The target is a helix-turn-helix transcriptional regulator from the Vibrio harveyi group.

Target sequence: MLENYPQKTILDFVSMEEMQSLFGSRRSIYDQIQDGRLPKPLNPYGNRRMWPKSEILELQRAILLGYTKPQIKELVVELTAKRKELAESLVSPQEQKTELAK

Starting minibinder sequence: SEEEEEELQRLVEEVVQRFARRAARGGSSNSRNIRIIFRNLRWMMRSGAFLSAEEFRAFFEAALEADARSSRGFDDDDDAALRRRRRRRRRY

This is the structural model for those sequences.
């Protein structure tokens, strides 16, 4: 039960529509990404821009607690770096296939 | 659980009442800020950000203090621009 959770993948991402309810218009979201106050989206399904939910939760906490703009930008850099490390070490499709083939 | 759902509902209502009382006391909060905070807190609750009602309350109290300090960080210009553009967008 625990390991066949497709909802974990779905529950781990935030759609553009949800982002708009949290951060403002689509244009404002792209402005914040360009300014480094939001991380870039991913395309986990190939055709939709989505954000890892854990990253958005950390950003929401920081914003509501009054972090300054420089503090938010530093957080985004950290989140982006963690995202890349995690994707490379844990979610490689080639490594998953190799392990299953064993 | 059913008990957690009921407790969460009461906390949401309490949050709304506390913001309303704060706005009535002449704080710098306005209805836009209250809507944003409420929407964001509800989203965080549905996303599992809080393990308990106590954790939620503690975070909410900190956010109220931060809102009082940082009302500078969110300009009315962004809100005005959002209102003008909302007329061109469809809602889903």
């Amino acid at each position: 039960m625990l390991e066949n959770y497709p909802q974990k993948t779905i529950l781990d991402f935030v759609s553009m529509e949800e982002m708009q309810s949290l951060f403002g218009s689509r244009r404002s979201i792209y402005d914040q990404i360009q300014d480094g106050r939001l991380p870039k989206p991913l395309n986990p399904y190939g055709n939709r821009r989505m954000w890892p939910k854990s990253e958005i939760l950390e950003l929401q906490r920081a914003i509501l607690l009054g972090y300054t703009k420089p503090q938010i930008k530093e957080l985004v850099v950290e989140l982006t770096a963690k995202r890349k490390e995690l994707a490379e070490s844990l979610v490689s499709p080639q490594e998953q296939k190799t392990e299953l083939a064993k | 659980s059913e008990e957690e759902e009921e407790e969460l509902q009461r906390l949401v209502e309490e949050v709304v009442q506390r913001f309303a009382r704060r706005a009535a006391r002449g704080g710098s909060s306005n209805s836009r800020n209250i809507r944003i905070i409420f929407r964001n807190l509800r989203w965080m609750m549905r996303s599992g950000a809080f393990l308990s009602a106590e954790e939620f309350r503690a975070f909410f109290e900190a956010a109220l203090e931060a809102d009082a300090r940082s009302s500078r960080g969110f300009d009315d210009d962004d809100d005005a621009a959002l209102r003008r553009r909302r007329r061109r967008r469809r809602r889903y």

All structures and binding effects here are model predictions, and experiments might show something different.

## Trial 1: position 50

What happens when the binder's loop residue Phe50 is mutated to Gly?

The mutation underperforms in silico, so the starting design remains the running best. Neither version has a reliably predicted placement on the target, leaving no contacts to explain the difference.

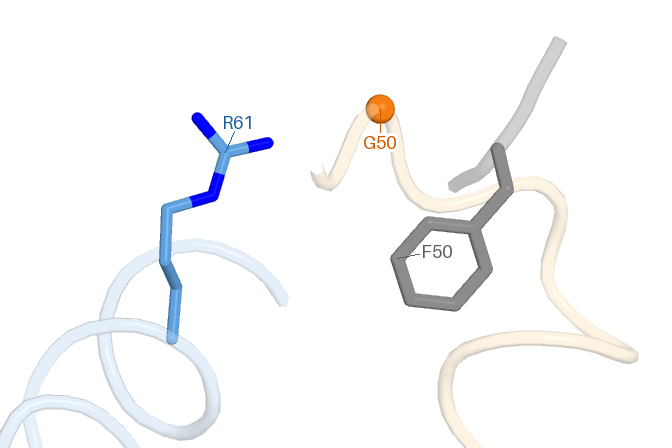
Phe50 to Gly near target Arg61, with the old side chain in gray, the new in orange and target residues in blue. In every panel, a dashed line is a polar contact in that particular model; some don't hold up in repeat predictions, and the text doesn't count them.

## Trial 2: position 40

How does Asn40 to Tyr fare in the binder's second helix?

It is computed to be unfavorable and is dropped. With either the small amide or the aromatic ring, the binder's position stays uncertain.

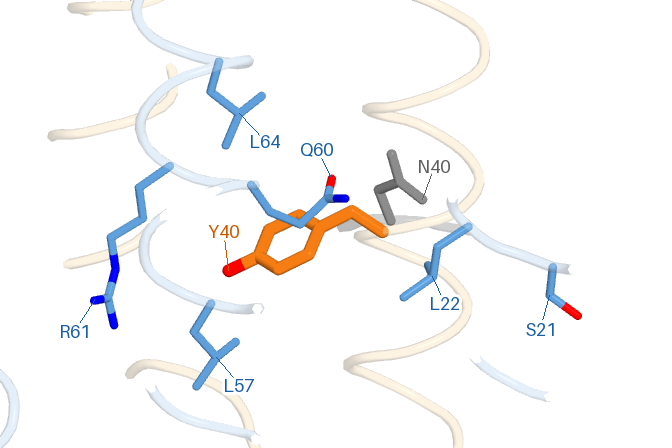
Asn40 to Tyr, with target Leu22, Gln60 and Leu64.

## Trial 3: four arginines

What comes of combining Arg39 to Trp, Arg69 to Trp, Arg85 to Ile and Arg89 to Gln?

The set is predicted to be damaging and is discarded. It removes four positive charges across the binder's second, third and fourth helices, but no dependable interface emerges, and no single mutation can be blamed.

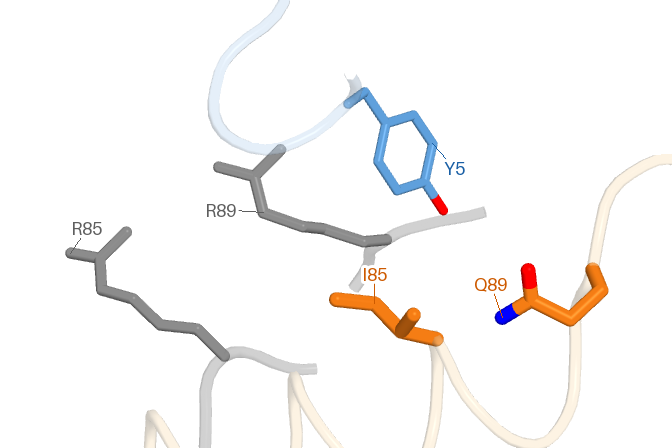
Arg85 to Ile and Arg89 to Gln, with target Tyr5.

## Trial 4: position 43

What is the effect of Trp43 to Arg in the binder's second helix?

This variant underperforms the starting design in silico and is set aside. Trading a large ring for a flexible, charged side chain leaves the placement unresolved.

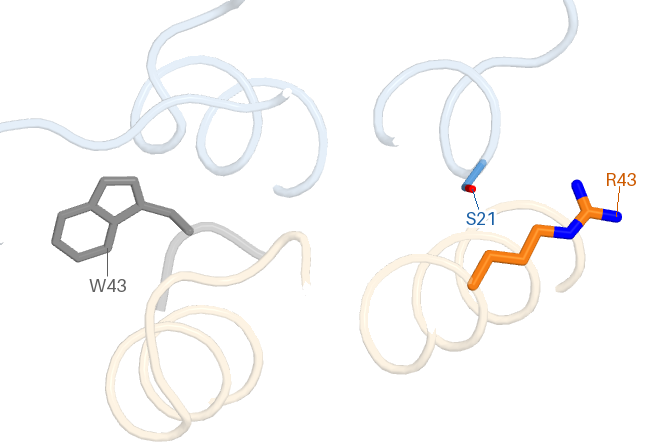
Trp43 to Arg, with target Ser21.

## Trial 5: positions 59 and 70

How does the binder respond to Phe59 to Gln in its third helix, with Ser70 to Thr in a loop?

The pair is computed to be unfavorable and is not kept. Again, there are no trustworthy contacts to say why.

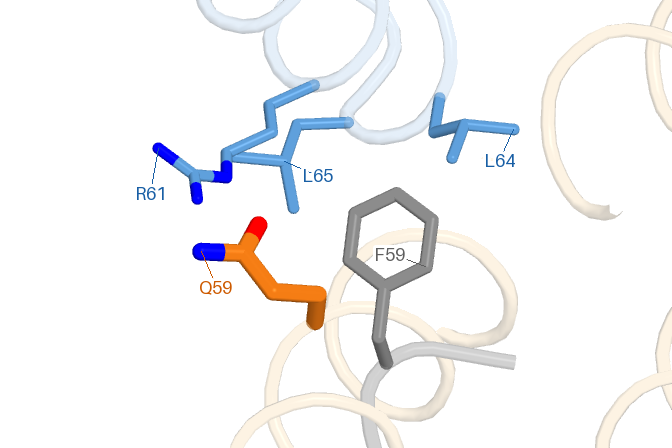
Phe59 to Gln, with target Arg61, Leu64 and Leu65.

## Trial 6: position 43

What does Trp43 to Phe do to the binder?

The modelled interface improves, and this becomes the running best. The binder, previously unplaced, now docks convincingly, with Phe43 against the target's Val14, Leu22, Lys53, Leu57 and Gln60. This largely hydrophobic patch probably suits a compact nonpolar ring better than bulky Trp or charged Arg.

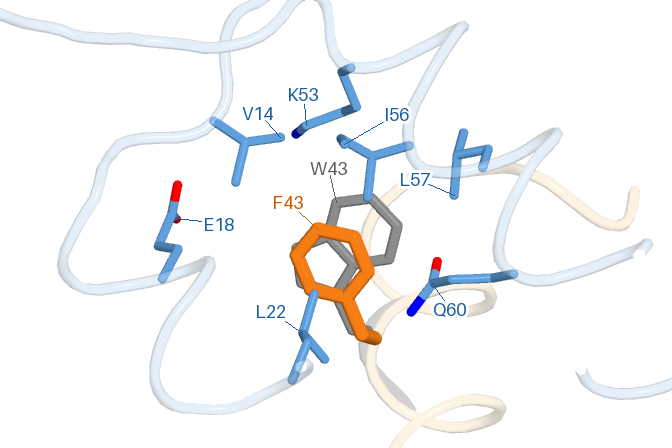
Trp43 to Phe, with target Val14, Leu22, Lys53, Leu57 and Gln60.

## Trial 7: position 43

And what if the binder's Phe43 is mutated to Asn?

The modelled interface deteriorates sharply, so Phe43 stays. The binder loses its defined placement, plausibly because a short polar amide cannot cover the target's Val14, Leu22 and Leu57 as the ring does.

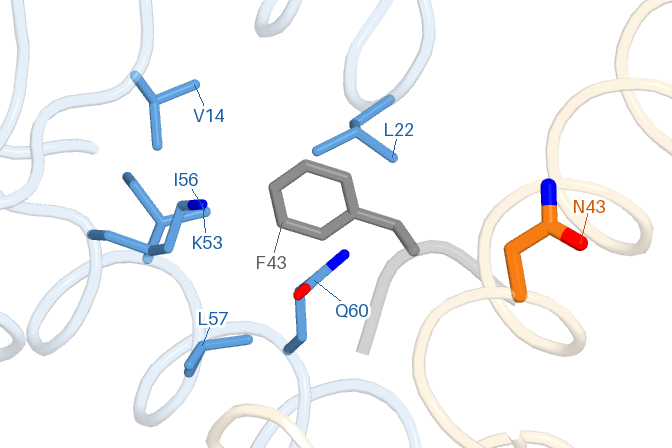
Phe43 to Asn, with target Val14, Leu22 and Leu57.

## Trial 8: position 63

How does Ala63 to Glu play out in the binder's third helix?

It is predicted to be severely damaging and is rejected. Ala63 rests against the target's Leu64, whereas the Glu variant has no clear docking position. Pressing a charge against leucine would likely cost the carboxylate its water without supplying a partner.

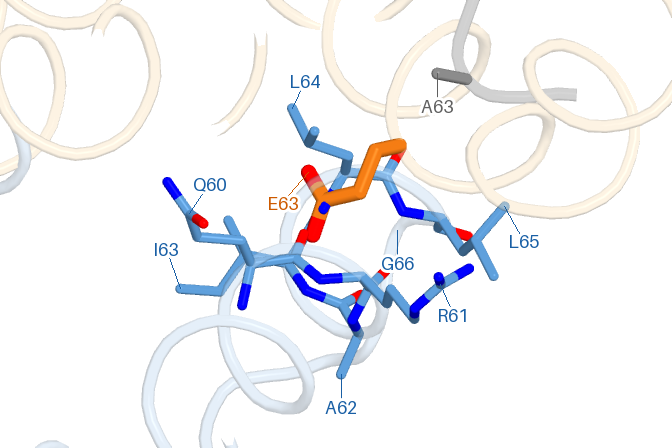
Ala63 to Glu, with target Leu64 and its neighbors.

## Trial 9: positions 40 and 63

What follows from pairing Asn40 to Gln with Ala63 to Val in the binder?

The pair outperforms the running best in silico, and both mutations carry forward. Asn40 hydrogen-bonds to the target's Gln60 and touches Leu64. Gln40, one carbon longer, keeps both contacts and also reaches target Leu22, lying against it and hydrogen-bonding to its backbone. Val63 retains alanine's contact with Leu64, using a larger nonpolar group. Either mutation could account for the gain.

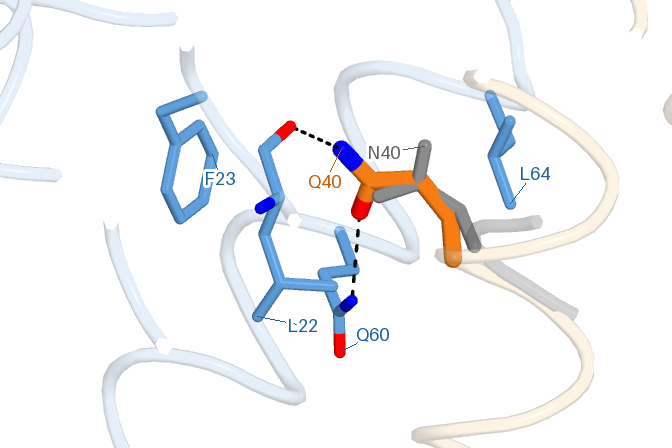
Asn40 to Gln, with target Leu22, Phe23, Gln60 and Leu64.

## Trial 10: positions 87 and 89

What about Arg87 to Glu with Arg89 to Leu, in the binder's fourth helix?

They are predicted to be tolerated, with essentially no change, and the running best keeps both arginines. Neither position makes lasting contact with the target before or after, which fits the neutral result.

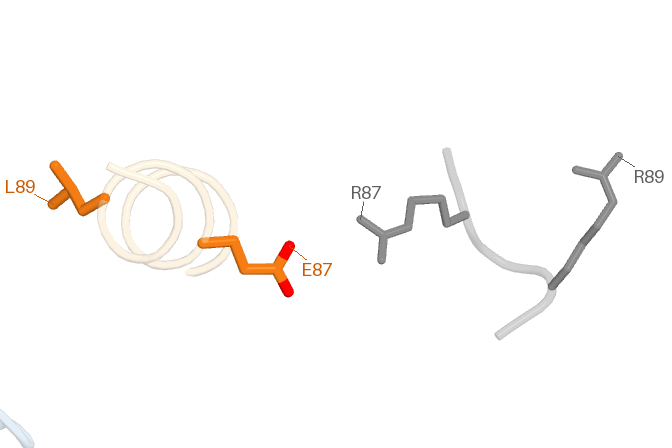
Arg87 to Glu and Arg89 to Leu, with no target residue close enough to draw.

## Trial 11: position 47

Where does Ser47 to Gly, in the binder's second helix, lead?

The variant underperforms by a wide margin in silico and is dropped. Ser47 sits against the target's Lys53 and Leu57, and with Gly the docking becomes uncertain. Losing the side chain may remove a close fit, and glycine may also loosen the helix.

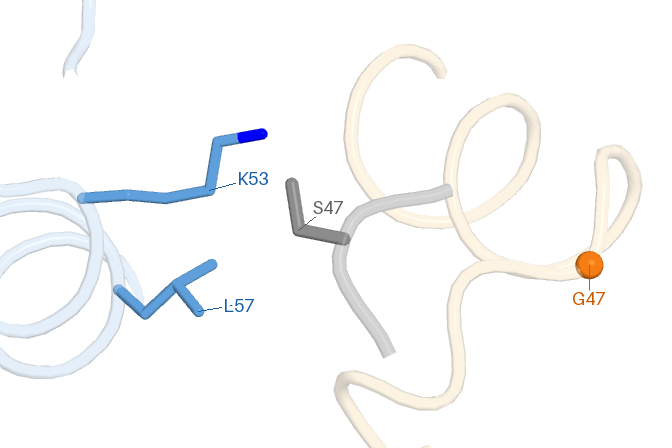
Ser47 to Gly, with target Lys53 and Leu57.

## Trial 12: position 9

What is predicted for Gln9 to Arg in the binder's first helix?

The mutation is computed to be strongly unfavorable, so Gln9 remains. It has no persistent contact with the target, yet the Arg variant cannot be placed reliably. The contacts do not explain this.

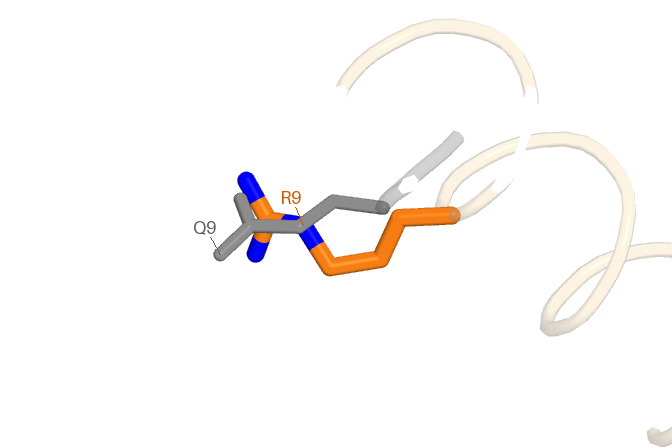
Gln9 to Arg, with no target residue close enough to draw.

## Trial 13: position 47

How does the binder do with Ser47 to Thr?

The modelled interface deteriorates greatly, and Ser47 is retained. The fit against target Lys53 and Leu57 gives way to an uncertain placement. Thr keeps the hydroxyl but adds a branching methyl, which may crowd the site or strain the helix. Taken with Gly, this suggests a narrow size preference.

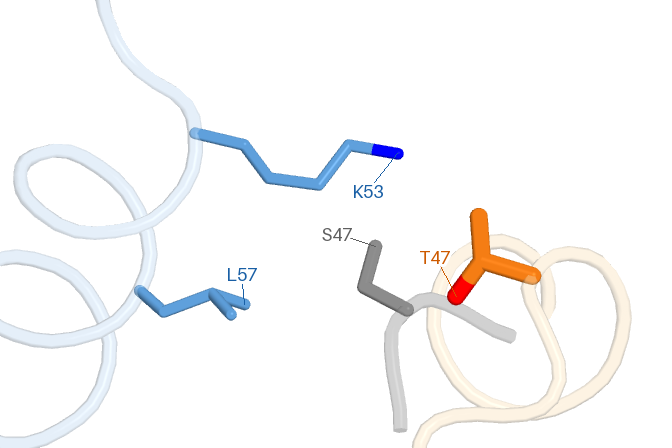
Ser47 to Thr, with target Lys53 and Leu57.

## Trial 14: positions 40, 50, 59 and 62

What results from Gln40 to Ala, Phe50 to Met, Phe59 to Leu and Ala62 to Leu together?

The combination is predicted to be highly damaging and is discarded. In the running best, binder Gln40 hydrogen-bonds to target Leu22 and Gln60, and Phe59 lies across target Arg61, Leu64 and Leu65. Binder Phe50 and Ala62 only graze Arg61 and Leu65, respectively. The variant has no well-defined docking. Losing the amide and the Phe59 ring is a plausible cause, though no mutation is isolated.

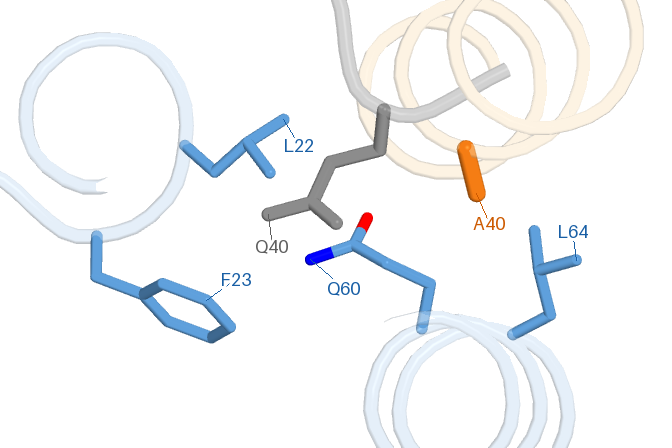
Gln40 to Ala, with target Leu22, Phe23, Gln60 and Leu64.

## Trial 15: position 12

What does Val12 to Leu do in the binder's first helix?

It is predicted to be advantageous and joins the running best. Neither residue stays in touch with the target, so contacts offer no explanation. Leucine favors helices more than valine does and might steady the binder's fold.

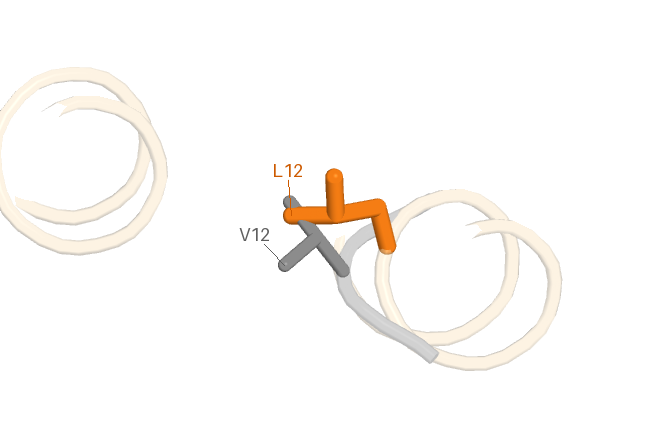
Val12 to Leu, with no target residue close enough to draw.

## Trial 16: positions 21, 26, 62 and 89

How do Arg21 to Glu, Gly26 to Leu, Ala62 to Lys and Arg89 to Leu work as a group?

Together they are computed to be favorable, and all four carry forward. Where binder Ala62 just brushes the target's Leu65, Lys62 rests against it, presumably through its hydrocarbon stem. Positions 21 and 26 in the first helix and 89 in the fourth remain without sustained target contact. They could still act through the fold, so the credit belongs to the group.

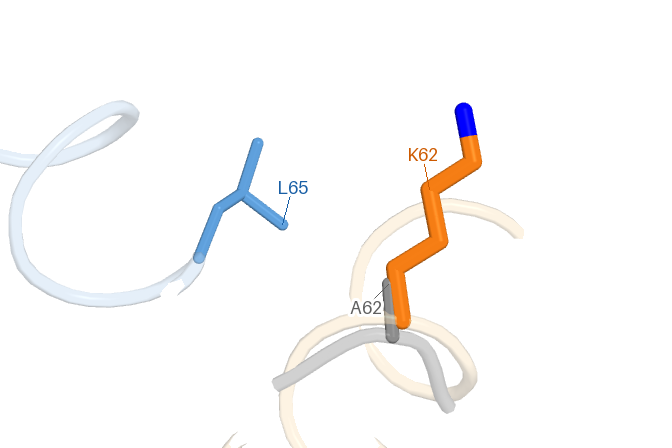
Ala62 to Lys, with target Leu65.

## Trial 17: position 76

What happens with Asp76 to Phe, in the loop before the binder's fourth helix?

The modelled interface improves, and the mutation is kept. Asp76 has no regular target partner, whereas Phe76 nestles against the target's Phe23 and Ile63, nonpolar residues well suited to a ring. Neighboring binder Asp75 also gains a backbone hydrogen bond with target Arg37 and a salt bridge with Lys69, suggesting that the ring helps seat the loop.

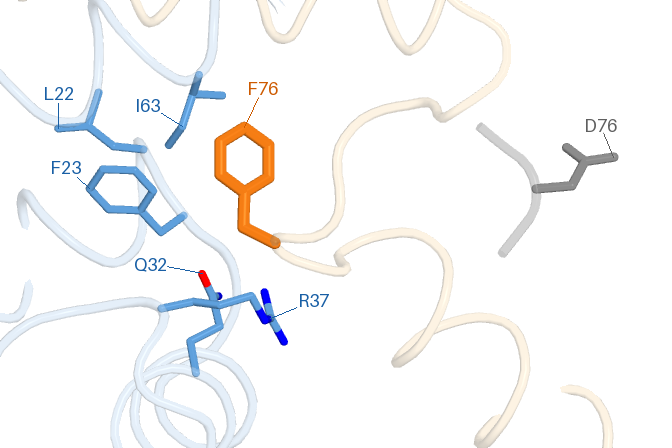
Asp76 to Phe, with target Phe23, Arg37 and Ile63.

## What the predictions favor

The design from trial 17 is the overall best, far outperforming the start in silico, with a confidently modelled interface.

Final sequence: SEEEEEELQRLLEEVVQRFAERAARLGSSNSRNIRIIFRQLRFMMRSGAFLSAEEFRAFFEKVLEADARSSRGFDFDDDAALRRRRRRLRRY

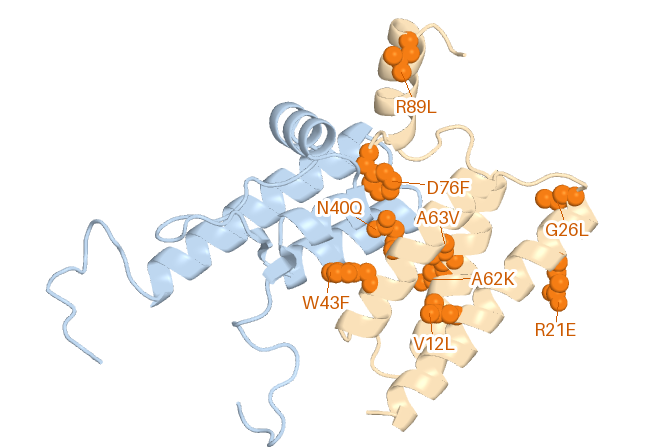
The final complex, with the target pale blue, the binder pale orange and side chains that differ from the start as orange spheres.

The predictions favor nonpolar coverage of the target's helical face. Binder Phe43 supplies a compact ring for target Val14, Leu22 and Leu57, beside Met44 and a small Ser47. Binder Ile37, Leu41, Phe59, Val63 and Phe74 surround target Leu64, while Phe59, Lys62 and Ala66 cover Leu65. Another ring, binder Phe76, extends the interface to target Phe23 and Ile63.

Polar groups appear to fit where they have partners: binder Gln40 with target Gln60 and the Leu22 backbone, and binder Asp75 with target Lys69. Binder Arg84 remains near target Arg27, a possible repulsion that no trial tests.

In the binder, the predictions argue against Trp, Arg or Asn at 43, Gly or Thr at 47, Glu at 63 and Tyr at 40. Positions outside the interface also deserve care, since the models favor Leu at 12 and strongly disfavor Arg at 9.